Side-chain preferences of an antibody Fv modelled against a bacterial Rieske domain

The site on this target, a Rieske domain-containing protein from a candidate-phyla bacterium, posed a mixed chemical problem. Its strands and loops presented methionines, a tryptophan and a proline alongside arginines and histidines. A binder had to cover nonpolar surface while accommodating charged and polar groups, which are costly to remove from water.

Target sequence: MHDARASGGGDRGSPPGDGDALAVHDGPPPRLRLQGGDVSRRRVARLEDLPAGQPTLVETEGARVVLSRVNDDVFACSDECAHQGGPLSEGRLAGTRLTCPWHGWMYDLKSGTCLMPSRGGPVVTYPVTIEAGEVWIEVP

Starting Fv: VH: QVQLVQSGAEVKKPGASVKVSCKASGYTFTDTFMHWVRQAPGQGLEWMGYIFPKDGDTKYNEKFKGKATMTSDTSASTAYMELSSLRSDDTAVYYCARGGEGNFDTFAYWGQGTTVTVSS VL: DIVMTQSPSTLSASVGDRVTITCKASQSVDNLLAWYQQKPGKAPKLLISDASTLQSGVPSRFSGSGSGTEFTLTISSLQPDDFATYFCQQSEGTPRTFGQGTKLEIK

In silico complex, binder last:
Amino acid sequence: MHDARASGGGDRGSPPGDGDALAVHDGPPPRLRLQGGDVSRRRVARLEDLPAGQPTLVETEGARVVLSRVNDDVFACSDECAHQGGPLSEGRLAGTRLTCPWHGWMYDLKSGTCLMPSRGGPVVTYPVTIEAGEVWIEVP
Amino acid sequence: QVQLVQSGAEVKKPGASVKVSCKASGYTFTDTFMHWVRQAPGQGLEWMGYIFPKDGDTKYNEKFKGKATMTSDTSASTAYMELSSLRSDDTAVYYCARGGEGNFDTFAYWGQGTTVTVSS
Amino acid sequence: DIVMTQSPSTLSASVGDRVTITCKASQSVDNLLAWYQQKPGKAPKLLISDASTLQSGVPSRFSGSGSGTEFTLTISSLQPDDFATYFCQQSEGTPRTFGQGTKLEIK
């Protein structure tokens, strides 16, 4: 935690919400930690290098993370489908929905929830911040 | 009240195409998926795929790729399915269907069905 | 594709009988299974979702049970309105697949 900013744009001293690239809006803070684990911010890509409408696999410190660019928003999730571990980076992105190539489980990237089947378990997501065209994520 | 009203029965010759419509009312058309299901005479049900009207995204059962094309017109709250290069074994009742509250993958709402008959 | 196999294919029963229809999946579908009723010339009607959740407006004589690969639809006391064909459907995988149907006839 401390530095000025915890976790990808921190708690009270976070980067501002305007144009903040939390892949979403400047509404709620995206850096909620439910357990007392440490997280680190990692620069994983430049926004201009991410193809819109396609998932991009990045590896950082051994973690496999899928970046999904939708216009100028970026969402980050684990490469591991919650169903049976299928590679979400090889899946199909449509809007903010990512579909696993193995059995077709579809996730809402904004929340990580499974849309189809609606009772499926969620995919792990990571908070995203974009600063000066650089994509940062918070990983445990 | 959710209603799905489909276009009327069609009789076609082999090689023709047909476009079935499904007009939705009673909900926000762009908020959910529209599925298509076929039932050949005396047979069970086959899921054909879906469209998401908000952005036009589709997913097809591989069996119907190249046969079926799903589209929608959001200004008319209407989904369409076109069947190309019709053969006699495309003779079936075709349904549009929608998931229930909080569930996109089980079909609580169905159109009345459109019978497509393909005969030489 | 996940194959859904129903048994029996045809069931003859009388009003008041307890009837059971079975659906087997070729691999686990957890509880992601629905049951539908279909009468001749009509669209299917959803009876049960998530293996056991009764849909609004469906009589309480209908019940569903099971998980994984084996599922049952039970009608505790058969009524005249219940003579129809019944289908199970899995939504665990793509494509969604249906059982071949069980026709419930008047004995």

All structures and binding effects described here were computed, and none was measured. Residues are numbered sequentially along each chain, without an antibody numbering scheme. Binder residues carry the label VH or VL, and unlabelled residues belong to the target.

In the starting model, VH F33 and VH Y50 lay against the target's M106 and M116, while VH D55, VH D57 and VL D50 formed salt bridges with target arginines. CDR-H3 met the loop from L115 to S118, and CDR-L3 hydrogen-bonded to H83, H103 and W105. Each variant was made from the best design so far, the incumbent, and compared with it.

The mutation of L to Y at position 32 of VL, in CDR-L1, ranked better than the starting design. The leucine had rested on P117 and R119, and the tyrosine kept both while reaching W105 and G120. The pose shifted, bringing VH N103 against S118 and costing VH D105 a hydrogen bond to that serine. The wider reach of the ring probably helped in this background, and the variant became the incumbent.

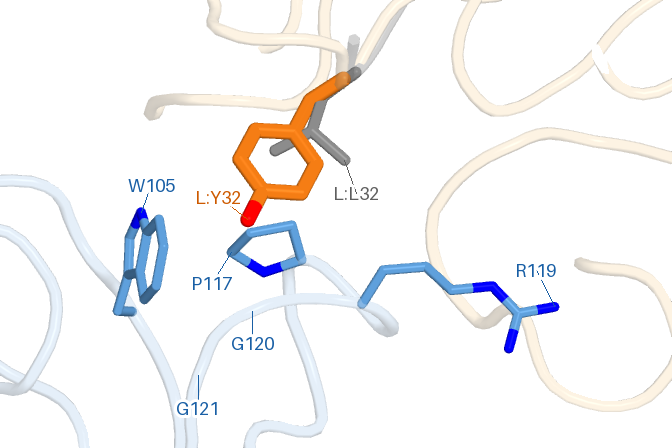
L to Y at VL position 32 is shown with target W105, P117, R119 and G120, with the old side chain gray, the new one orange and the target residues blue. Each close-up shows one of several predicted models, with close polar atoms joined by dashes; the discussion ignores those that don't recur across predictions.

In CDR-H2, F to E at position 52 of VH ranked far worse. The phenylalanine had lain against R97, and with glutamate the complex could not be modelled reliably. An acid might seem a natural partner for arginine, but the result suggested that R97 was better served here by a flat ring, especially as VH D55 already supplied a negative charge nearby.

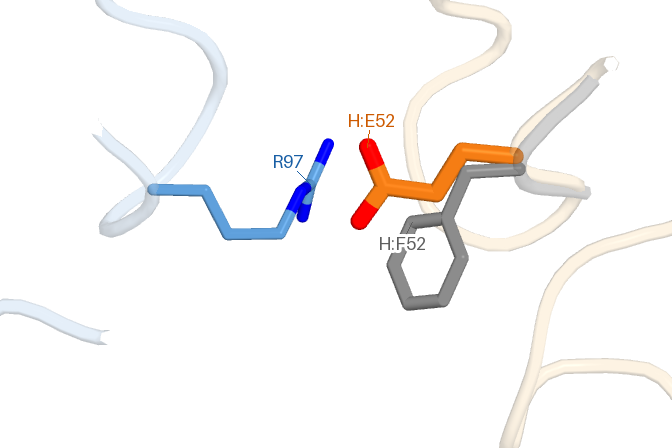
F to E at VH position 52 is shown beside target R97, with the variant laid onto the earlier design's pose.

Changing Y to A at position 32 of VL was predicted to be severely damaging. Where tyrosine had spanned W105, P117, R119 and G120, alanine only grazed R119. The binder moved and VL E92 settled against H83, but a methyl group apparently left too much of this patch uncovered for that to compensate.

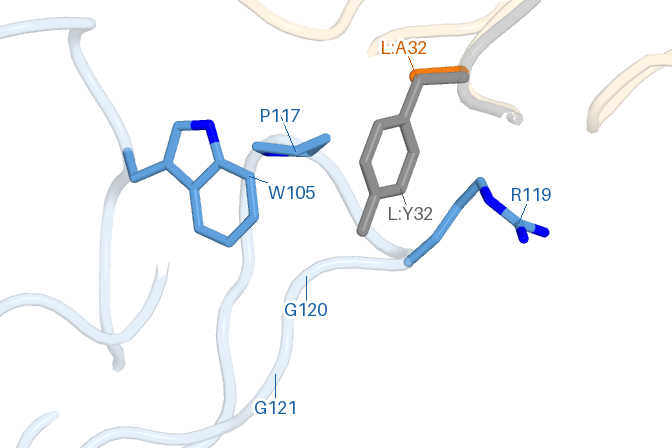
Y to A at VL position 32 is shown with target W105, P117, R119 and G120.

The calculation strongly disfavored Y to I at position 50 of VH, in CDR-H2. Tyrosine had contacted both M106 and M116, whereas isoleucine, in an altered pose, reached only M116. VH D105 regained its hydrogen bond to S118. Methionine often packs well against aromatic faces, and a shorter, branched side chain was probably a poor substitute despite being hydrophobic.

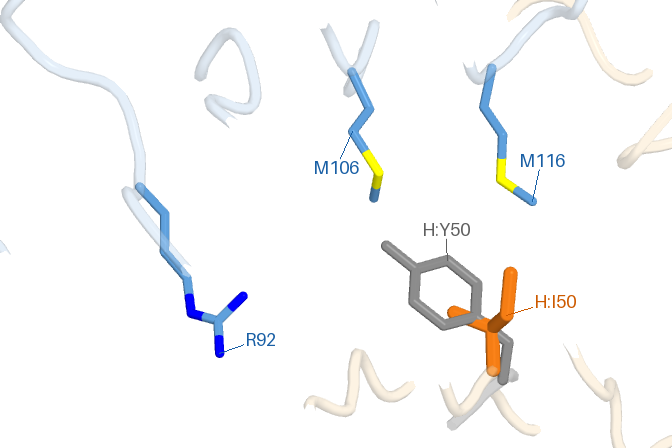
Y to I at VH position 50 is shown with target R92, M106 and M116.

The variant with D to Y at position 50 of VL, in CDR-L2, ranked far below the incumbent. Aspartate had lain against R119 and formed a salt bridge with it. Tyrosine made only a glancing contact with A94, in another part of the site, and the displaced binder lost the contact between VH Y50 and M106. Either the missing charge or the added bulk could have been responsible.

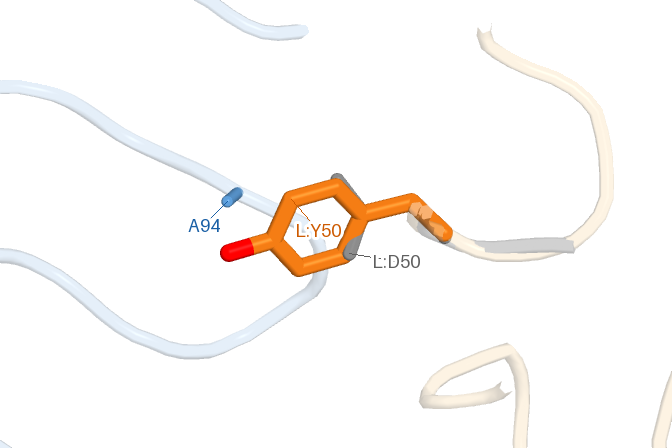
D to Y at VL position 50 is shown near target A94, with the old binder laid onto the new pose.

Y to F at position 50 of VH was predicted to be tolerated, ranking about level with the incumbent. Although the pose moved, phenylalanine met M106 and M116 as tyrosine had. Set beside the isoleucine result, this suggested that the ring mattered and the hydroxyl was dispensable at this stage. The incumbent kept its tyrosine.

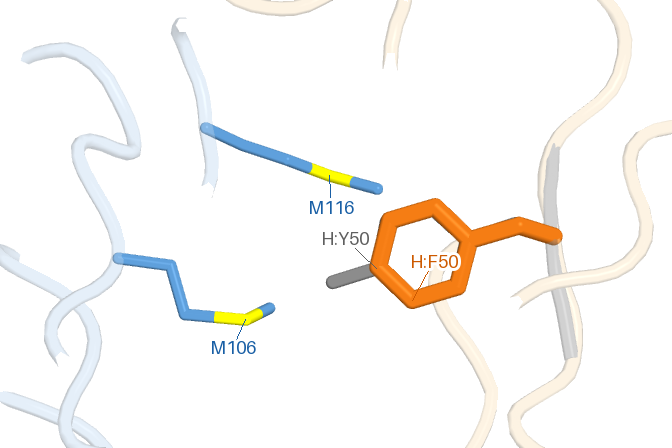
Y to F at VH position 50 is shown with target M106 and M116, with the old binder laid onto the new pose.

Exchanging D for E at position 55 of VH, in CDR-H2, ranked far worse. The aspartate had formed a salt bridge with R97, and the glutamate variant gave no dependable binding arrangement. Since the charge was unchanged, the extra methylene may have misplaced the carboxylate or disturbed the loop, though there were no reliable new contacts to confirm either idea.

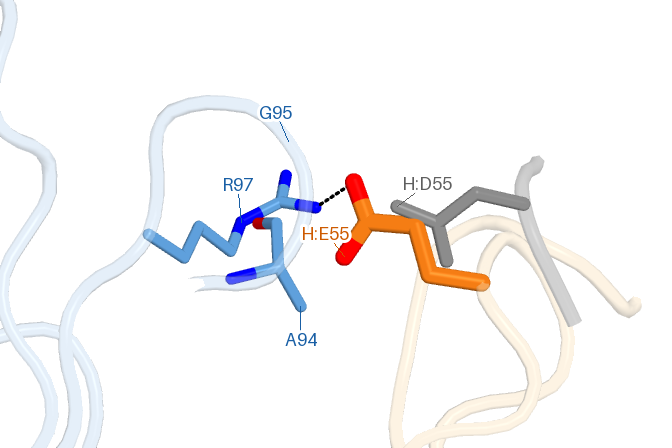
D to E at VH position 55 is shown with target A94, G95 and R97.

Y to R at position 50 of VH was heavily disfavored by the calculation. The ring that had covered M106 and M116 was gone, and the placement of the binder became uncertain. Arginine would have brought a positive charge onto nonpolar surface and close to the target's R92, which plausibly added to the cost of losing the ring.

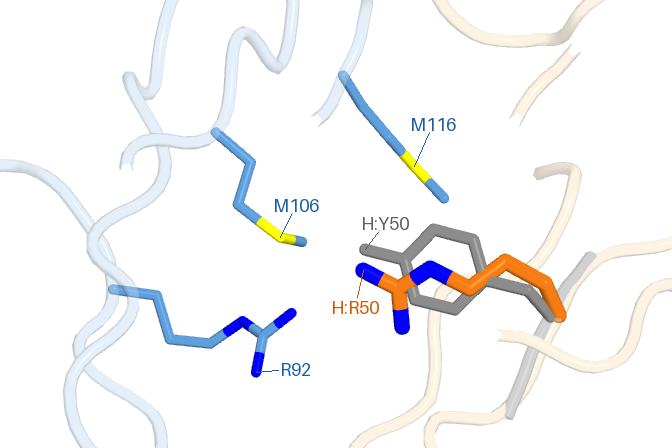
Y to R at VH position 50 is shown with target R92, M106 and M116, with the variant laid onto the earlier design's pose.

At the same site, Y to V at position 50 of VH ranked far worse than the incumbent. Valine kept neither methionine contact and found no consistent partner on the target. As the pose changed, VH N103 left S118 and VL Y32 left G120. Valine was presumably too short to fill the space, with effects that extended to both chains.

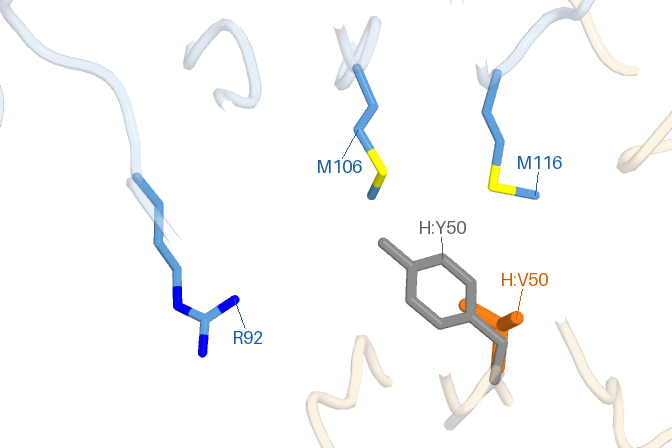
Y to V at VH position 50 is shown with target R92, M106 and M116.

The mutation of D to F at position 50 of VL was predicted to be highly damaging. It removed the acid that had paired with R119, and no trustworthy model of the complex emerged. Aromatic rings can stack on arginine, but both rings tried here fared badly, implying that this position was better suited to a small, negatively charged residue.

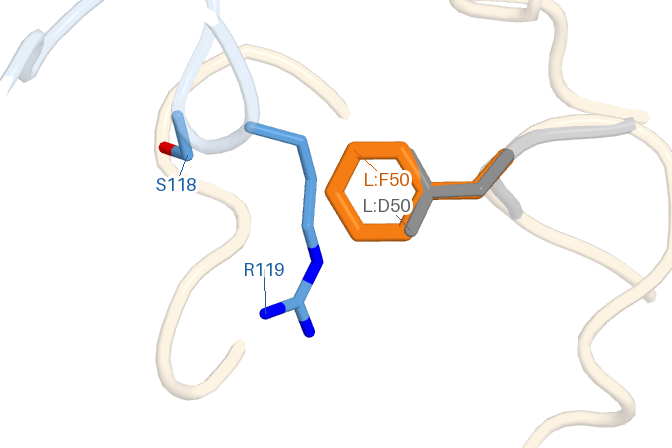
D to F at VL position 50 is shown with target S118 and R119, with the variant laid onto the earlier design's pose.

With D to Q at position 55 of VH, the design ranked far worse. A neutral amide could not reproduce the salt bridge to R97, and the calculation settled on no convincing pose. Glutamine and glutamate are both longer than aspartate, so their shared outcome pointed to a geometric requirement that charge alone did not satisfy.

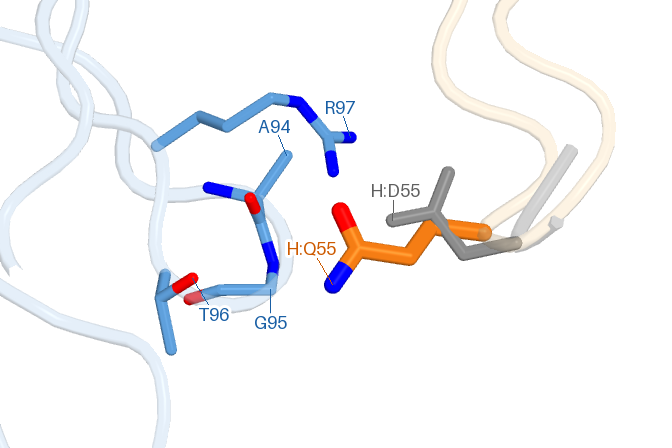
D to Q at VH position 55 is shown with target A94, G95, T96 and R97, with the variant laid onto the earlier design's pose.

Y to F at position 32 of VL left the ranking essentially unchanged. Phenylalanine preserved the contacts with W105, P117, R119 and G120, while VH D105 picked up a hydrogen bond to S118 and VL E92 leaned on H83. The hydroxyl seemed to add little to the packing, but removing it brought no clear advantage, and tyrosine stayed.

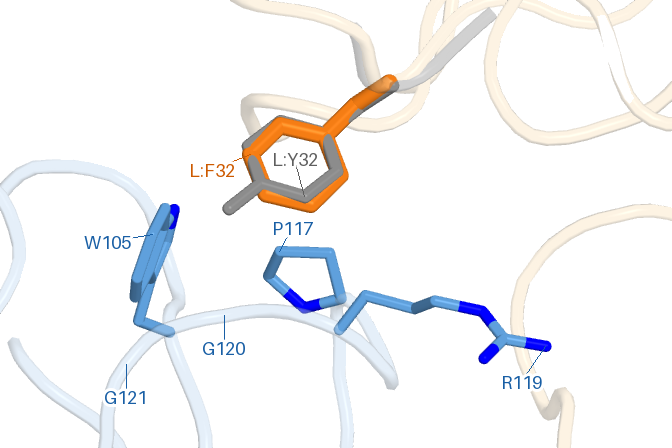
Y to F at VL position 32 is shown with target W105, P117, R119 and G120.

In CDR-H2, D to V at position 57 of VH was strongly disfavored. In the incumbent this aspartate had formed a salt bridge with R92 and sat against A94, whereas the valine variant could not be placed with confidence. Valine might have suited the alanine, but it offered nothing to the charge of R92, a likely reason for the decline.

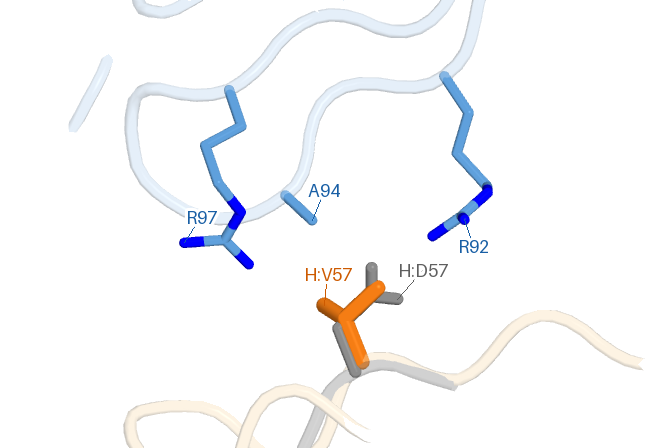
D to V at VH position 57 is shown with target R92, A94 and R97, with the variant laid onto the earlier design's pose.

G to S at position 93 of VL, in CDR-L3, was predicted to be advantageous. Glycine had scarcely reached H103, and serine packed against it. The pose adjusted, separating VH N103 from S118 and VL Y32 from G120. The small side chain may have helped both by adding contact and by steadying the backbone between VL E92 and VL T94, which hydrogen-bonded to the target. This variant became the incumbent, carrying VL Y32 with it.

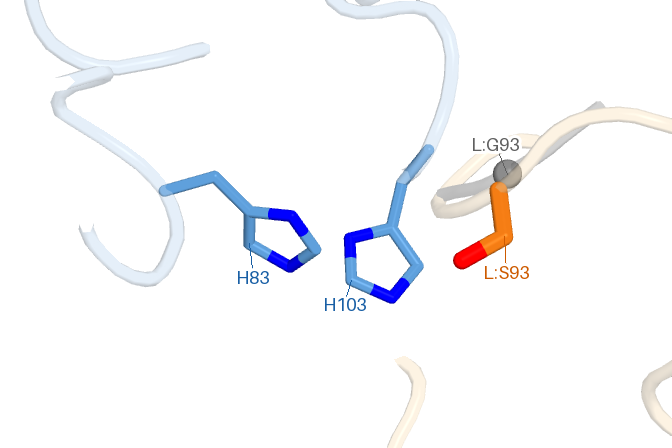
G to S at VL position 93 is shown with target H83 and H103.

Further along CDR-L3, R to F at position 96 of VL ranked better. Arginine had only brushed M116 and P117, whereas phenylalanine rested against M116. Elsewhere, VH Y50 gained a hydrogen bond to R92, the backbone of VH G102 gained one to S118, and VH N103 returned to S118, while VH D105 lost contact with M116. Replacing a charge with a ring beside methionine probably improved the chemical match, and the mutation was carried forward.

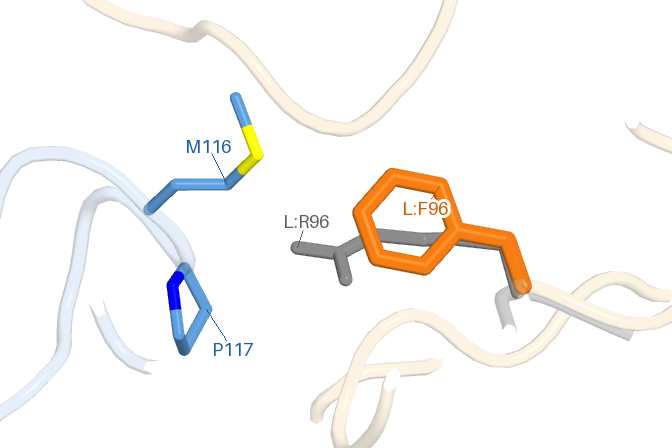
R to F at VL position 96 is shown with target M116 and P117.

The calculation was about neutral toward S to M at position 91 of VL, also in CDR-L3. Like serine, methionine made only marginal contact with P117, so its extra length apparently found no useful surface. VH G102 and VH N103 lost their contacts with S118, and the incumbent stood.

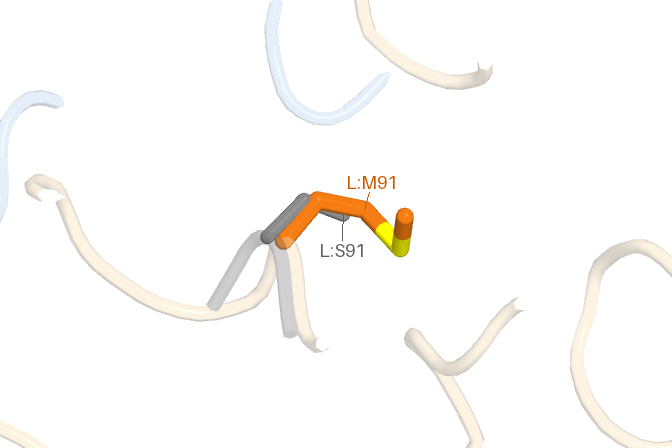
S to M at VL position 91 is shown with no target residue close enough to be drawn.

Y to L at position 32 of VL, which restored the starting residue, ranked about the same as the incumbent. Leucine held P117 and R119 but gave up W105, and VH G102 and VH N103 again parted from S118. The contacts did not fully explain why tyrosine's earlier advantage had faded. Its G120 contact had already gone, and the altered CDR-L3 may have made the ring less important. Tyrosine was retained.

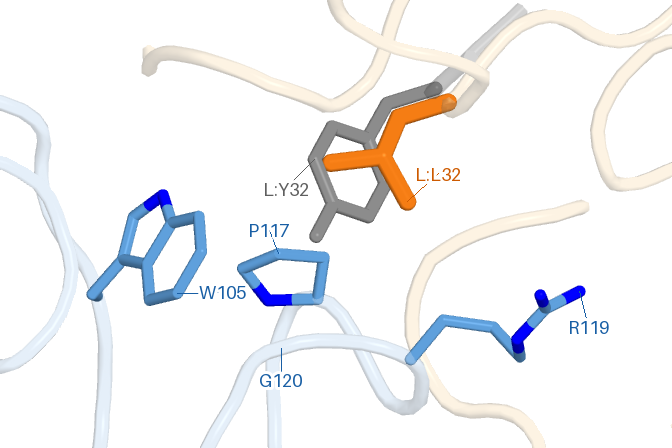
Y to L at VL position 32 is shown with target W105, P117, R119 and G120.

The best design overall combined L to Y at position 32, G to S at position 93 and R to F at position 96, all in VL. It ranked far better than the start, and its interface was predicted with confidence.

Final Fv: VH: QVQLVQSGAEVKKPGASVKVSCKASGYTFTDTFMHWVRQAPGQGLEWMGYIFPKDGDTKYNEKFKGKATMTSDTSASTAYMELSSLRSDDTAVYYCARGGEGNFDTFAYWGQGTTVTVSS VL: DIVMTQSPSTLSASVGDRVTITCKASQSVDNYLAWYQQKPGKAPKLLISDASTLQSGVPSRFSGSGSGTEFTLTISSLQPDDFATYFCQQSESTPFTFGQGTKLEIK

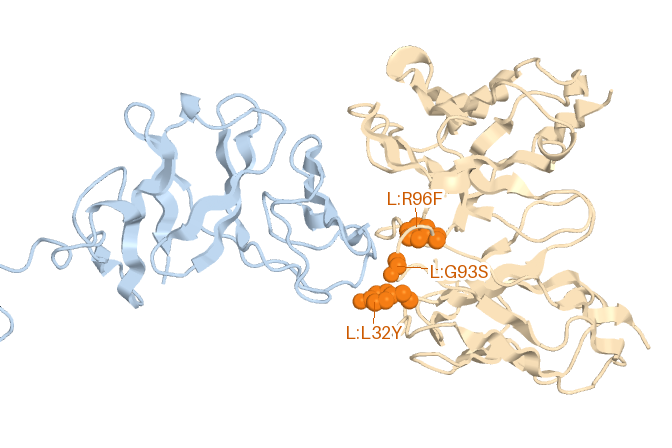
The whole final complex is shown with the target pale blue, the binder pale orange and the side chains that differ from the start as orange spheres.

Taken together, the predictions favored aromatic rings around the target's methionines. VH position 50 accepted tyrosine or phenylalanine across M106 and M116, and VL position 96 did better with phenylalanine than with arginine. VL position 32 called for a sizeable, largely nonpolar side chain over P117 and R119. Tyrosine and phenylalanine were comparable there, and leucine sufficed once CDR-L3 had changed. Serine was preferred to glycine at VL position 93, beside H103. VH F33, VH F104, VH D105, VL E92 and VL T94 also formed part of the modelled interface, but they were never varied.

Around the target's arginines, the predictions favored keeping phenylalanine at VH position 52 and aspartate at VH positions 55 and 57, facing R97 and R92. They also favored aspartate at VL position 50 beside R119, although the final model showed packing there without the earlier salt bridge. The changes to avoid, as computed, were replacing those aspartates with the longer or nonpolar residues tried, exchanging the CDR-H2 rings for charged or aliphatic side chains, and shrinking VL position 32 to alanine.